# Antibody design against a tetratricopeptide repeat-containing protein

Target, tetratricopeptide repeat-containing protein: MTAVSRVLNDIVSLRMSHCRAEQAAGAAQYHLAVQHYRACLEAAECRQDCQAVQFFALKLSGCYEQMGLPEKAAHFRALANVEDLPGLLG

Starting Fv, with heavy (HC) and light (LC) chains each numbered sequentially: VH: QVQLVQSGAEVKKPGASVKVSCKVSGYSLTKSNIHWVRQAPGKGLEWMGGFISYFDESIYAQKFQGRVTMTEDTSTDTAYMELSSLRSEDTAVYYCATEYFTDDDDDFSQPWGQGTLVTVSS VL: QSVVTQPPSVSAAPGQKVTISCSGSSSNGFGFYVSWYQQLPGTAPKLLIYDNNKRPSGIPDRFSGSKSGTSATLGITGLQTGDEADYYCGTHTDSPSSMVFGGGTKLTVL

Structure prediction before any mutation:
């Protein structure tokens, strides 16, 4: 956890990055959307917020699909489908 | 002590533009996010958009897309909000607010500017 | 656009407790997160509560926040005449993605 994690771990800053990612994706600017969604995912991971991790991983998978990057899309789809997160926490 | 000092009140005619400044002192603008919020007389708060310093990018509420521009001058630690094609319903107090975590306490802070009254009248 | 709803006013005597509700009509896939703001007459808003229940340094613990589902509550105990103000909740909506404020609640301390 670094100084960058402090900023990204803030739920208020996460809300702005989420807004920006959604607007970029809606305009088909997927390269910008993934930048913001990755920041959101990192914040969710630092907070150990399993629901948010699944949500942002799914969003990233969708963006990479649209960019024609199927290996990255599959990676994040797998991350979104991890069912046994208690083992990670335990 | 972090302070946000905004530019003074303005009177504008419909169709004009206004540019409100927000000078941040006591903290670097490059390490914080800025929000712009307005409040019409006797009404509630309305979020207009902001600037995400980590990505050097602005984000605008849908209502203001196409009429608002939010920028920063990091050499003077000053944020700007410009609203164009003004109408009488744009009469409001315009606020800037920053947000950051303090280095010492890892504590969240969100100071607000004093507000700038913009009056749009024919 | 999604609307968050607050009662227009509440009142109580000095020393008493009040609660102010904030009810959302939307949900985010990642959760519901609320901030609370105090606006004293003639002044800028001031953050009281963020991330549902966290207080910035300098906010007394008689201000508290909680949430259940898409509803949030600001609690104020030990009311003082200086608490007479407008109170706003703020949250994030998902469709469209935006930050929004509730309509505000005027607290009168009688």
């Amino acid at each position: 956890m670094t100084a960058v994690s402090r900023v990204l771990n803030d739920i208020v800053s996460l809300r702005m990055s989420h807004c920006r990612a959604e607007q970029a994706a809606g305009a088909a600017q997927y390269h910008l959307a993934v930048q913001h969604y990755r920041a959101c995912l990192e914040a969710a991971e630092c907070r150990q917020d399993c629901q948010a991790v699944q949500f942002f991983a799914l969003k990233l998978s969708g963006c990479y699909e649209q960019m024609g990057l199927p290996e990255k899309a599959a990676h994040f789809r797998a991350l979104a489908n991890v069912e046994d997160l208690p083992g990670l926490l335990g | 002590q972090v302070q946000l000092v905004q530019s003074g009140a303005e009177v504008k005619k419909p169709g004009a533009s206004v540019k409100v400044s927000c000078k941040v002192s006591g903290y670097s603008l490059t390490k914080s996010n800025i929000h712009w919020v307005r409040q019409a007389p006797g009404k509630g708060l309305e979020w207009m958009g902001g600037f995400i310093s980590y990505f050097d990018e602005s984000i605008y509420a849908q209502k203001f897309q196409g009429r608002v521009t939010m920028t920063e001058d990091t050499s003077t630690d000053t944020a700007y909000m410009e609203l164009s094609s003004l109408r009488s319903e744009d009469t409001a107090v315009y606020y800037c607010a920053t947000e950051y975590f303090t280095d010492d306490d890892d504590d969240f802070s969100q100071p607000w500017g004093q507000g700038t009254l913009v009056t749009v009248s024919s | 656009q999604s609307v968050v709803t607050q009662p227009p006013s509440v009142s109580a005597a000095p020393g008493q407790k009040v609660t102010i509700s904030c009810s959302g009509s939307s949900s985010n896939g990642f959760g519901f997160y609320v901030s609370w703001y105090q606006q004293l007459p003639g002044t800028a808003p001031k953050l009281l509560i963020y991330d549902n229940n966290k207080r910035p340094s300098g906010i007394p613990d008689r201000f508290s926040g909680s949430k259940s589902g898409t509803s949030a509550t600001l609690g104020i105990t030990g009311l003082q005449t200086g608490d007479e103000a407008d109170y706003y909740c703020g949250t994030h909506t998902d469709s469209p993605s935006s930050m929004v404020f509730g309509g505000g609640t005027k607290l009168t301390v009688l």

Every structure and every gain or loss described here was computed rather than measured.

## CDR-H2 and the third loops

Variant 1, HC p.Gly50Tyr + HC p.Phe101Arg, had far lower predicted affinity than its parent, the starting design. HC Gly50 in CDR-H2 had grazed target Met16, and HC Phe101 in CDR-H3 had rested against target Asp10. No reliable pose emerged. Although arginine could complement aspartate, tyrosine may have been too bulky to replace glycine.

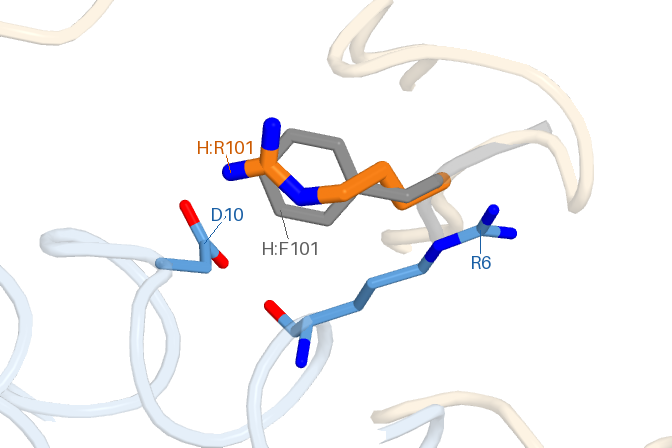
HC p.Phe101Arg overlaid on the parent's pose, with the old side chain gray, the new one orange, and target Arg6 and Asp10 blue. Each close-up shows one of several predicted models, with close polar atoms joined by dashes; only those that persist from model to model count as bonds in the text.

With LC p.Gly31Asp + LC p.His92Trp, predicted affinity rose, and variant 2 became the parent. In CDR-L3, histidine had contacted helical target residues Arg15, His18 and Cys19; tryptophan lay against Arg15 and Met16, whose long side chains plausibly suit a broader ring. LC position 31 still only brushed target Gln51. LC Asp94 gained a salt bridge to target Arg15, while HC contacts with target Gln23 disappeared. Neither mutation was tested alone.

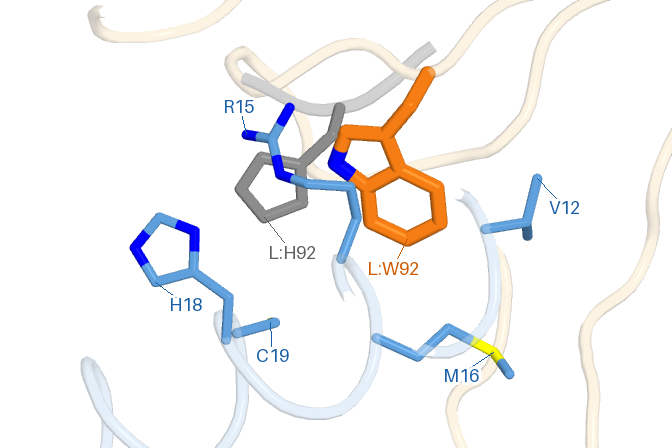
LC p.His92Trp with target Val12, Arg15, Met16, His18 and Cys19.

## Loops facing the target helices

Variant 3 carried HC p.Phe55Thr + HC p.Asp105Gln, and predicted affinity fell sharply. HC Phe55 in CDR-H2 had covered target His36 and Ala39, while HC Asp105 in CDR-H3 had paired with target Arg6. The variant could not be placed confidently, perhaps through losing the ring, the charge or both.

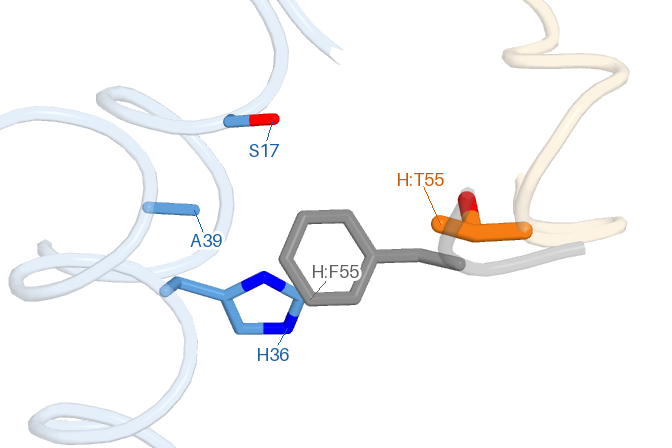
HC p.Phe55Thr with target Ser17, His36 and Ala39.

HC p.Gly50Glu + LC p.Phe30Ile, variant 4, was predicted to be very harmful. LC Phe30 in CDR-L1 had nestled among target Arg15, Ala52, Phe55 and Phe56. Without a dependable pose, explanations remained tentative: isoleucine may have filled this aromatic patch poorly, and glutamate may have put a charge beside nonpolar target Met16.

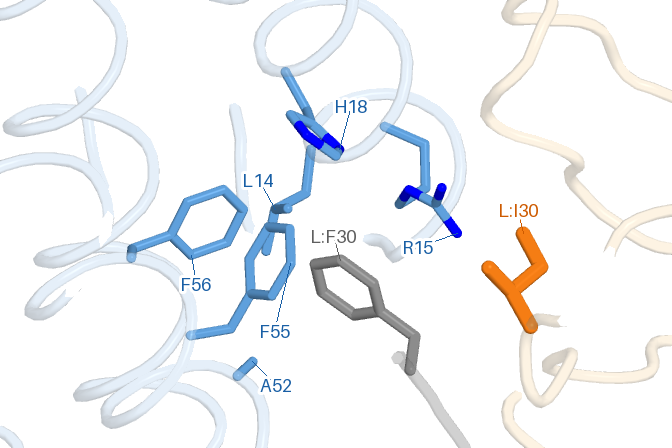
LC p.Phe30Ile overlaid on the parent's pose, with target Arg15, Ala52, Phe55 and Phe56.

Variant 5 combined HC p.His35Lys + HC p.Phe55Pro + HC p.Ser58Thr. Predicted affinity decreased greatly, and the binding geometry was uncertain. HC His35 in CDR-H1 had met target Met16, and HC Ser58 had skimmed target Arg20. Lysine may have suited methionine poorly, while proline removed the aromatic ring beside target His36 and could have distorted CDR-H2.

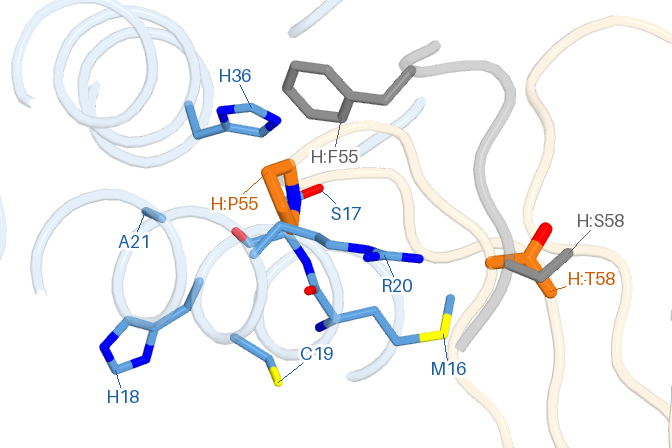
HC p.Phe55Pro + HC p.Ser58Thr overlaid on the parent's pose, with target Met16, Arg20 and His36.

For variant 6, HC p.Tyr54Phe + LC p.Met99Val, predicted affinity was much lower. HC Tyr54 had contacted target Val4, and LC Met99 in CDR-L3 had reached target Val12. Both replacements were hydrophobic, yet no trustworthy pose resulted. The tyrosine hydroxyl or methionine's reach may have mattered.

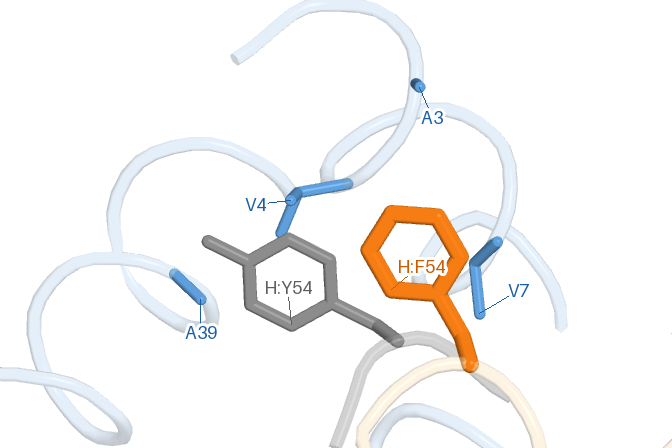
HC p.Tyr54Phe with target Ala3, Val4, Val7 and Ala39.

HC p.Glu57Trp + LC p.Asn28Leu made predicted affinity fall steeply in variant 7. HC Glu57 in CDR-H2 had formed a salt bridge with target Arg20, whereas LC Asn28 had only grazed target Arg15 and Phe55. Losing the charge pair was a plausible cause, though there was no reliable pose to inspect.

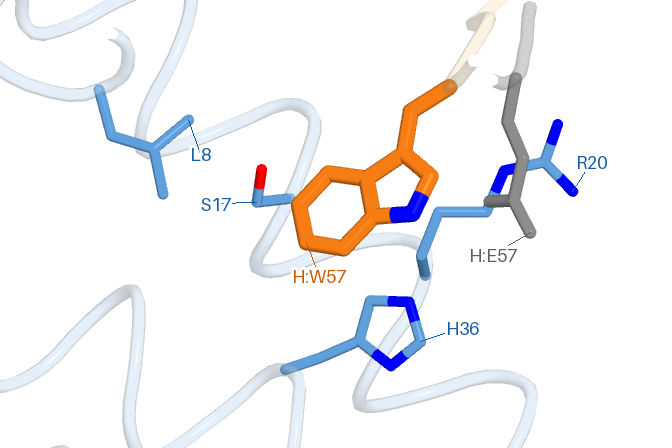
HC p.Glu57Trp overlaid on the parent's pose, with target Leu8, Ser17, Arg20 and His36.

## Around the target's N-terminal loop

Variant 8, HC p.Lys31His + LC p.Met99Gln, was predicted to be helpful and became the parent. In CDR-H1, histidine brushed target Leu8 where lysine had brushed Val7, and LC Gln99 touched target Val12 less than methionine had. These light contacts explained little. The benefit may have been indirect, as HC Asn33 gained contact with target Leu8 and HC Tyr54 switched from target Val4 to Val7. The HC Asp105 salt bridge vanished, suggesting it was dispensable.

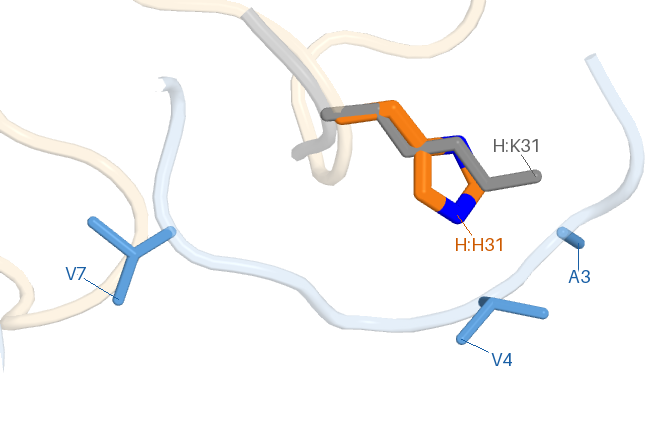
HC p.Lys31His with target Ala3, Val4 and Val7.

In variant 9, HC p.Asn33Val + HC p.Gly50Ile + HC p.Phe55Ser, predicted affinity decreased sharply, with no convincing pose. HC Asn33 had hydrogen-bonded to target Ser13, which valine's side chain cannot do. Isoleucine may have crowded target Met16, and serine offered little to replace the ring against target Gln35, His36 and Ala39.

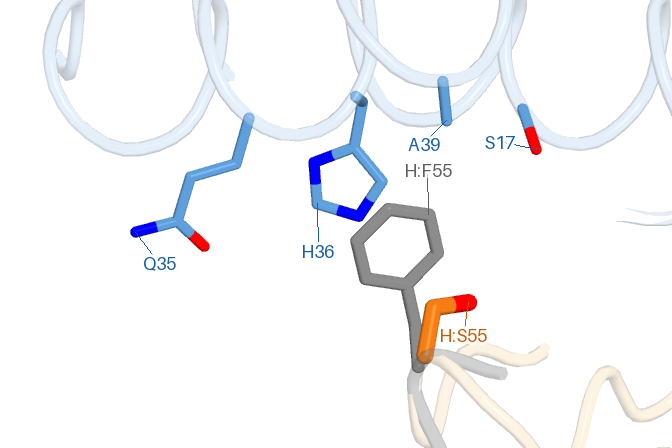
HC p.Phe55Ser overlaid on the parent's pose, with target Gln35, His36 and Ala39.

HC p.Thr102Ile + LC p.Thr93Asp gave variant 10 far lower predicted affinity. Before and after, HC position 102 lacked a steady target contact and LC position 93 merely skimmed target Arg15, so local contacts gave no explanation. The pose shifted, however, separating HC Asn33 from target Leu8, breaking its bond to target Ser13, and drawing HC Tyr54 off target Val7.

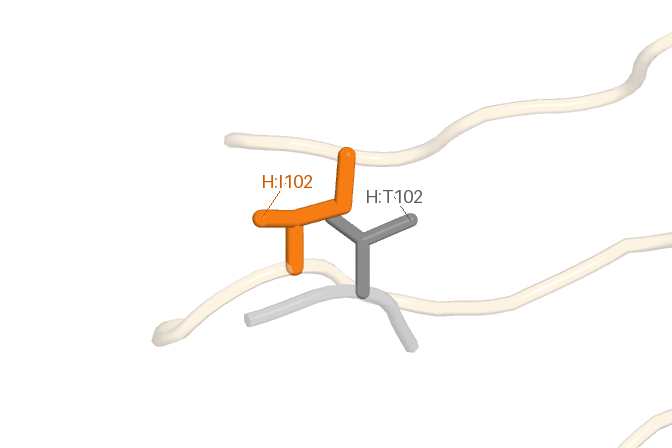
HC p.Thr102Ile, with no target residue near enough to draw.

Variant 11, HC p.Tyr54Phe + HC p.Phe55His + HC p.Glu99Val, lowered predicted affinity. HC position 54 let go of target Arg6 and Val7, and the smaller, more polar HC His55 kept target His36 but lost Gln35 and Ala39. Valine removed a like charge near target Asp10, but also a hydrogen bond to target Ser13. The lost contacts apparently outweighed any electrostatic relief.

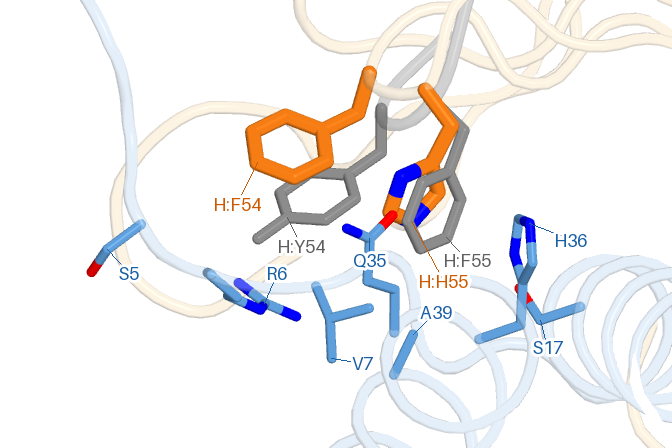
HC p.Tyr54Phe + HC p.Phe55His with target Arg6, Val7, Gln35, His36 and Ala39.

## The light-chain loops and CDR-H1

With HC p.Asp105Thr + LC p.Thr93Asp + LC p.Ser97Ala, predicted affinity increased, making variant 12 the parent. LC Ala97 kept serine's contact with target Cys19, perhaps better matching that fairly nonpolar side chain. Neither HC Thr105 nor LC Asp93 steadily touched the target. Elsewhere, HC Asn33 gained hydrogen bonds to target Val7 and Asn9, and LC Asp94 lost its salt bridge. No single mutation could be credited, but LC p.Thr93Asp, shared with variant 10, was tolerated in this combination.

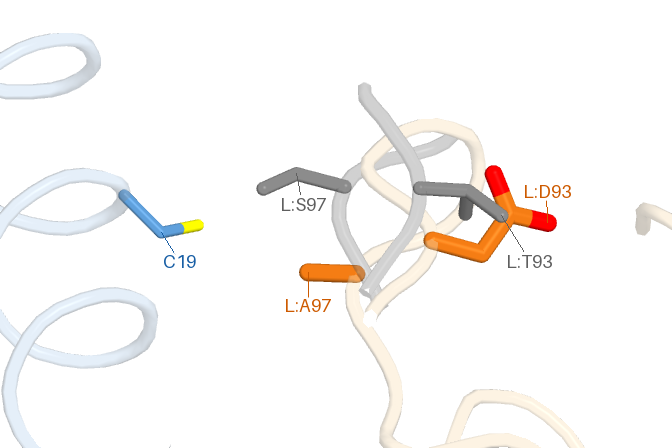
LC p.Thr93Asp + LC p.Ser97Ala with target Cys19.

Variant 13, LC p.Asp51Gln + LC p.Gln99Phe, was predicted to be strongly harmful. In CDR-L2, neutral glutamine exchanged the salt bridge to target Arg47 for contact with target Ile11. LC Phe99, despite its size, touched target Val12 less than glutamine had. The pose moved, and CDR-H1 lost contacts with target Ser5 and Val7. New bonds from HC Glu99 to the target backbone apparently did not compensate.

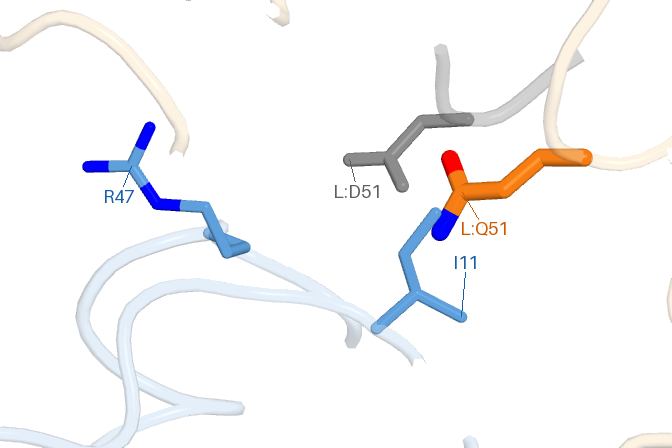
LC p.Asp51Gln with target Ile11 and Arg47.

After HC p.Tyr54Ile + LC p.Phe30Trp in variant 14, predicted affinity fell greatly. Tryptophan kept phenylalanine's partners, added target Ile11 and Leu14, and hydrogen-bonded to target His18. However, the binder shifted, HC Ile54 lost target Val7, and HC Asn33 lost its bonds to target Val7 and Asn9. A richer local patch may have come at the expense of the overall fit.

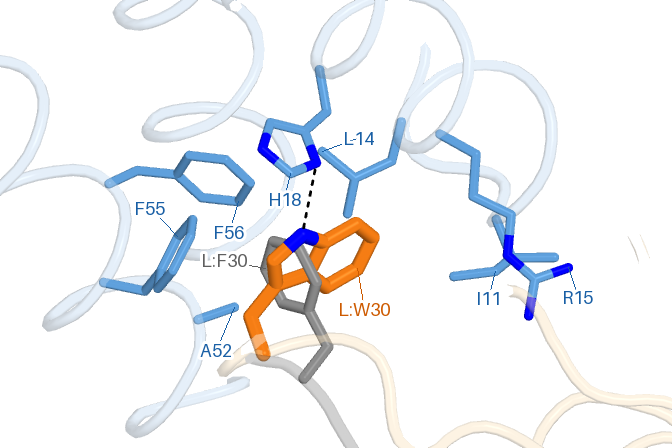
LC p.Phe30Trp with target Ile11, Leu14, His18, Phe55 and Phe56.

Variant 15 introduced HC p.Tyr27Val + HC p.Asp104Asn + LC p.Phe30Tyr, and predicted affinity was far lower. HC Val27 lost tyrosine's packing and hydrogen bond with target Ser5, and HC Asn104 no longer held target Met1. LC Tyr30 stayed in the aromatic patch and bonded to target Arg15 and Gln51. The pose changed and HC Asn33 again lost its loop bonds, suggesting that release of the target's N-terminus was costly.

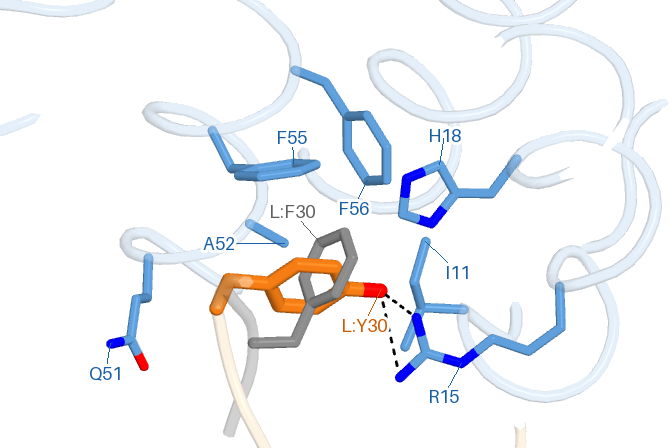
LC p.Phe30Tyr with target Arg15, His18, Gln51, Phe55 and Phe56.

HC p.Tyr27Gln + HC p.Asn33Asp + HC p.Phe55Leu, variant 16, caused a large decrease in predicted affinity and left the pose unresolved. It removed aromatic rings that had faced target Ser5 and His36. Aspartate also lacks asparagine's side-chain hydrogen-bond donor, which may have disrupted the network with target Val7, Asn9 and Ser13.

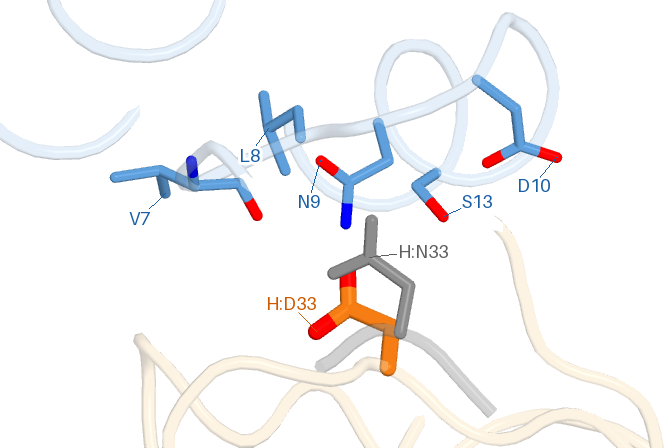
HC p.Asn33Asp overlaid on the parent's pose, with target Val7, Asn9, Asp10 and Ser13.

## The whole interface

Variant 12 was best overall, with far higher predicted affinity than the start and a confidently modelled interface. It carried HC p.Lys31His + HC p.Asp105Thr + LC p.Gly31Asp + LC p.His92Trp + LC p.Thr93Asp + LC p.Ser97Ala + LC p.Met99Gln.

Final sequence: VH: QVQLVQSGAEVKKPGASVKVSCKVSGYSLTHSNIHWVRQAPGKGLEWMGGFISYFDESIYAQKFQGRVTMTEDTSTDTAYMELSSLRSEDTAVYYCATEYFTDDTDDFSQPWGQGTLVTVSS VL: QSVVTQPPSVSAAPGQKVTISCSGSSSNGFDFYVSWYQQLPGTAPKLLIYDNNKRPSGIPDRFSGSKSGTSATLGITGLQTGDEADYYCGTWDDSPASQVFGGGTKLTVL

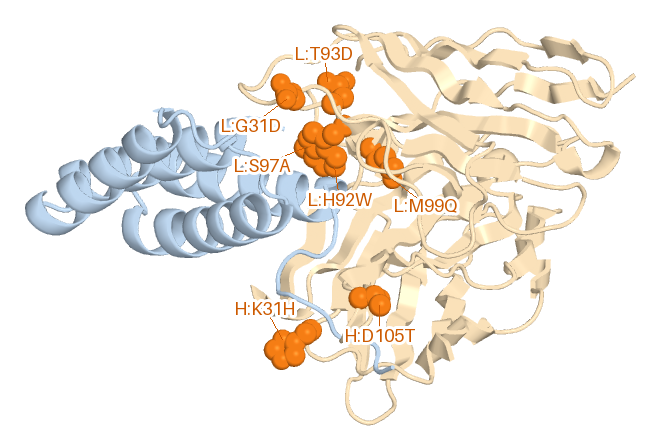
The final complex, with the target pale blue, the binder pale orange and side chains that differ from the start as orange spheres.

Because mutations always came in groups, preferences at single positions remained inferences. Against the helices, the predictions favored aromatic surfaces: HC Phe55 on target His36 and Ala39, LC Phe30 beside target Phe55 and Phe56, and LC Trp92 over target Arg15 and Met16. They also favored acidic HC Glu57 and LC Asp51 opposite target Arg20 and Arg47, respectively, and small LC Ala97 beside target Cys19. Along the N-terminal loop, they favored the hydrogen-bonding amide of HC Asn33, supported by HC Tyr27 and Tyr54.

The predictions argued against enlarging HC Gly50, replacing HC Phe55 or LC Phe30 even with other aromatics, and gaining local contacts while loosening the hold on the target's N-terminal loop.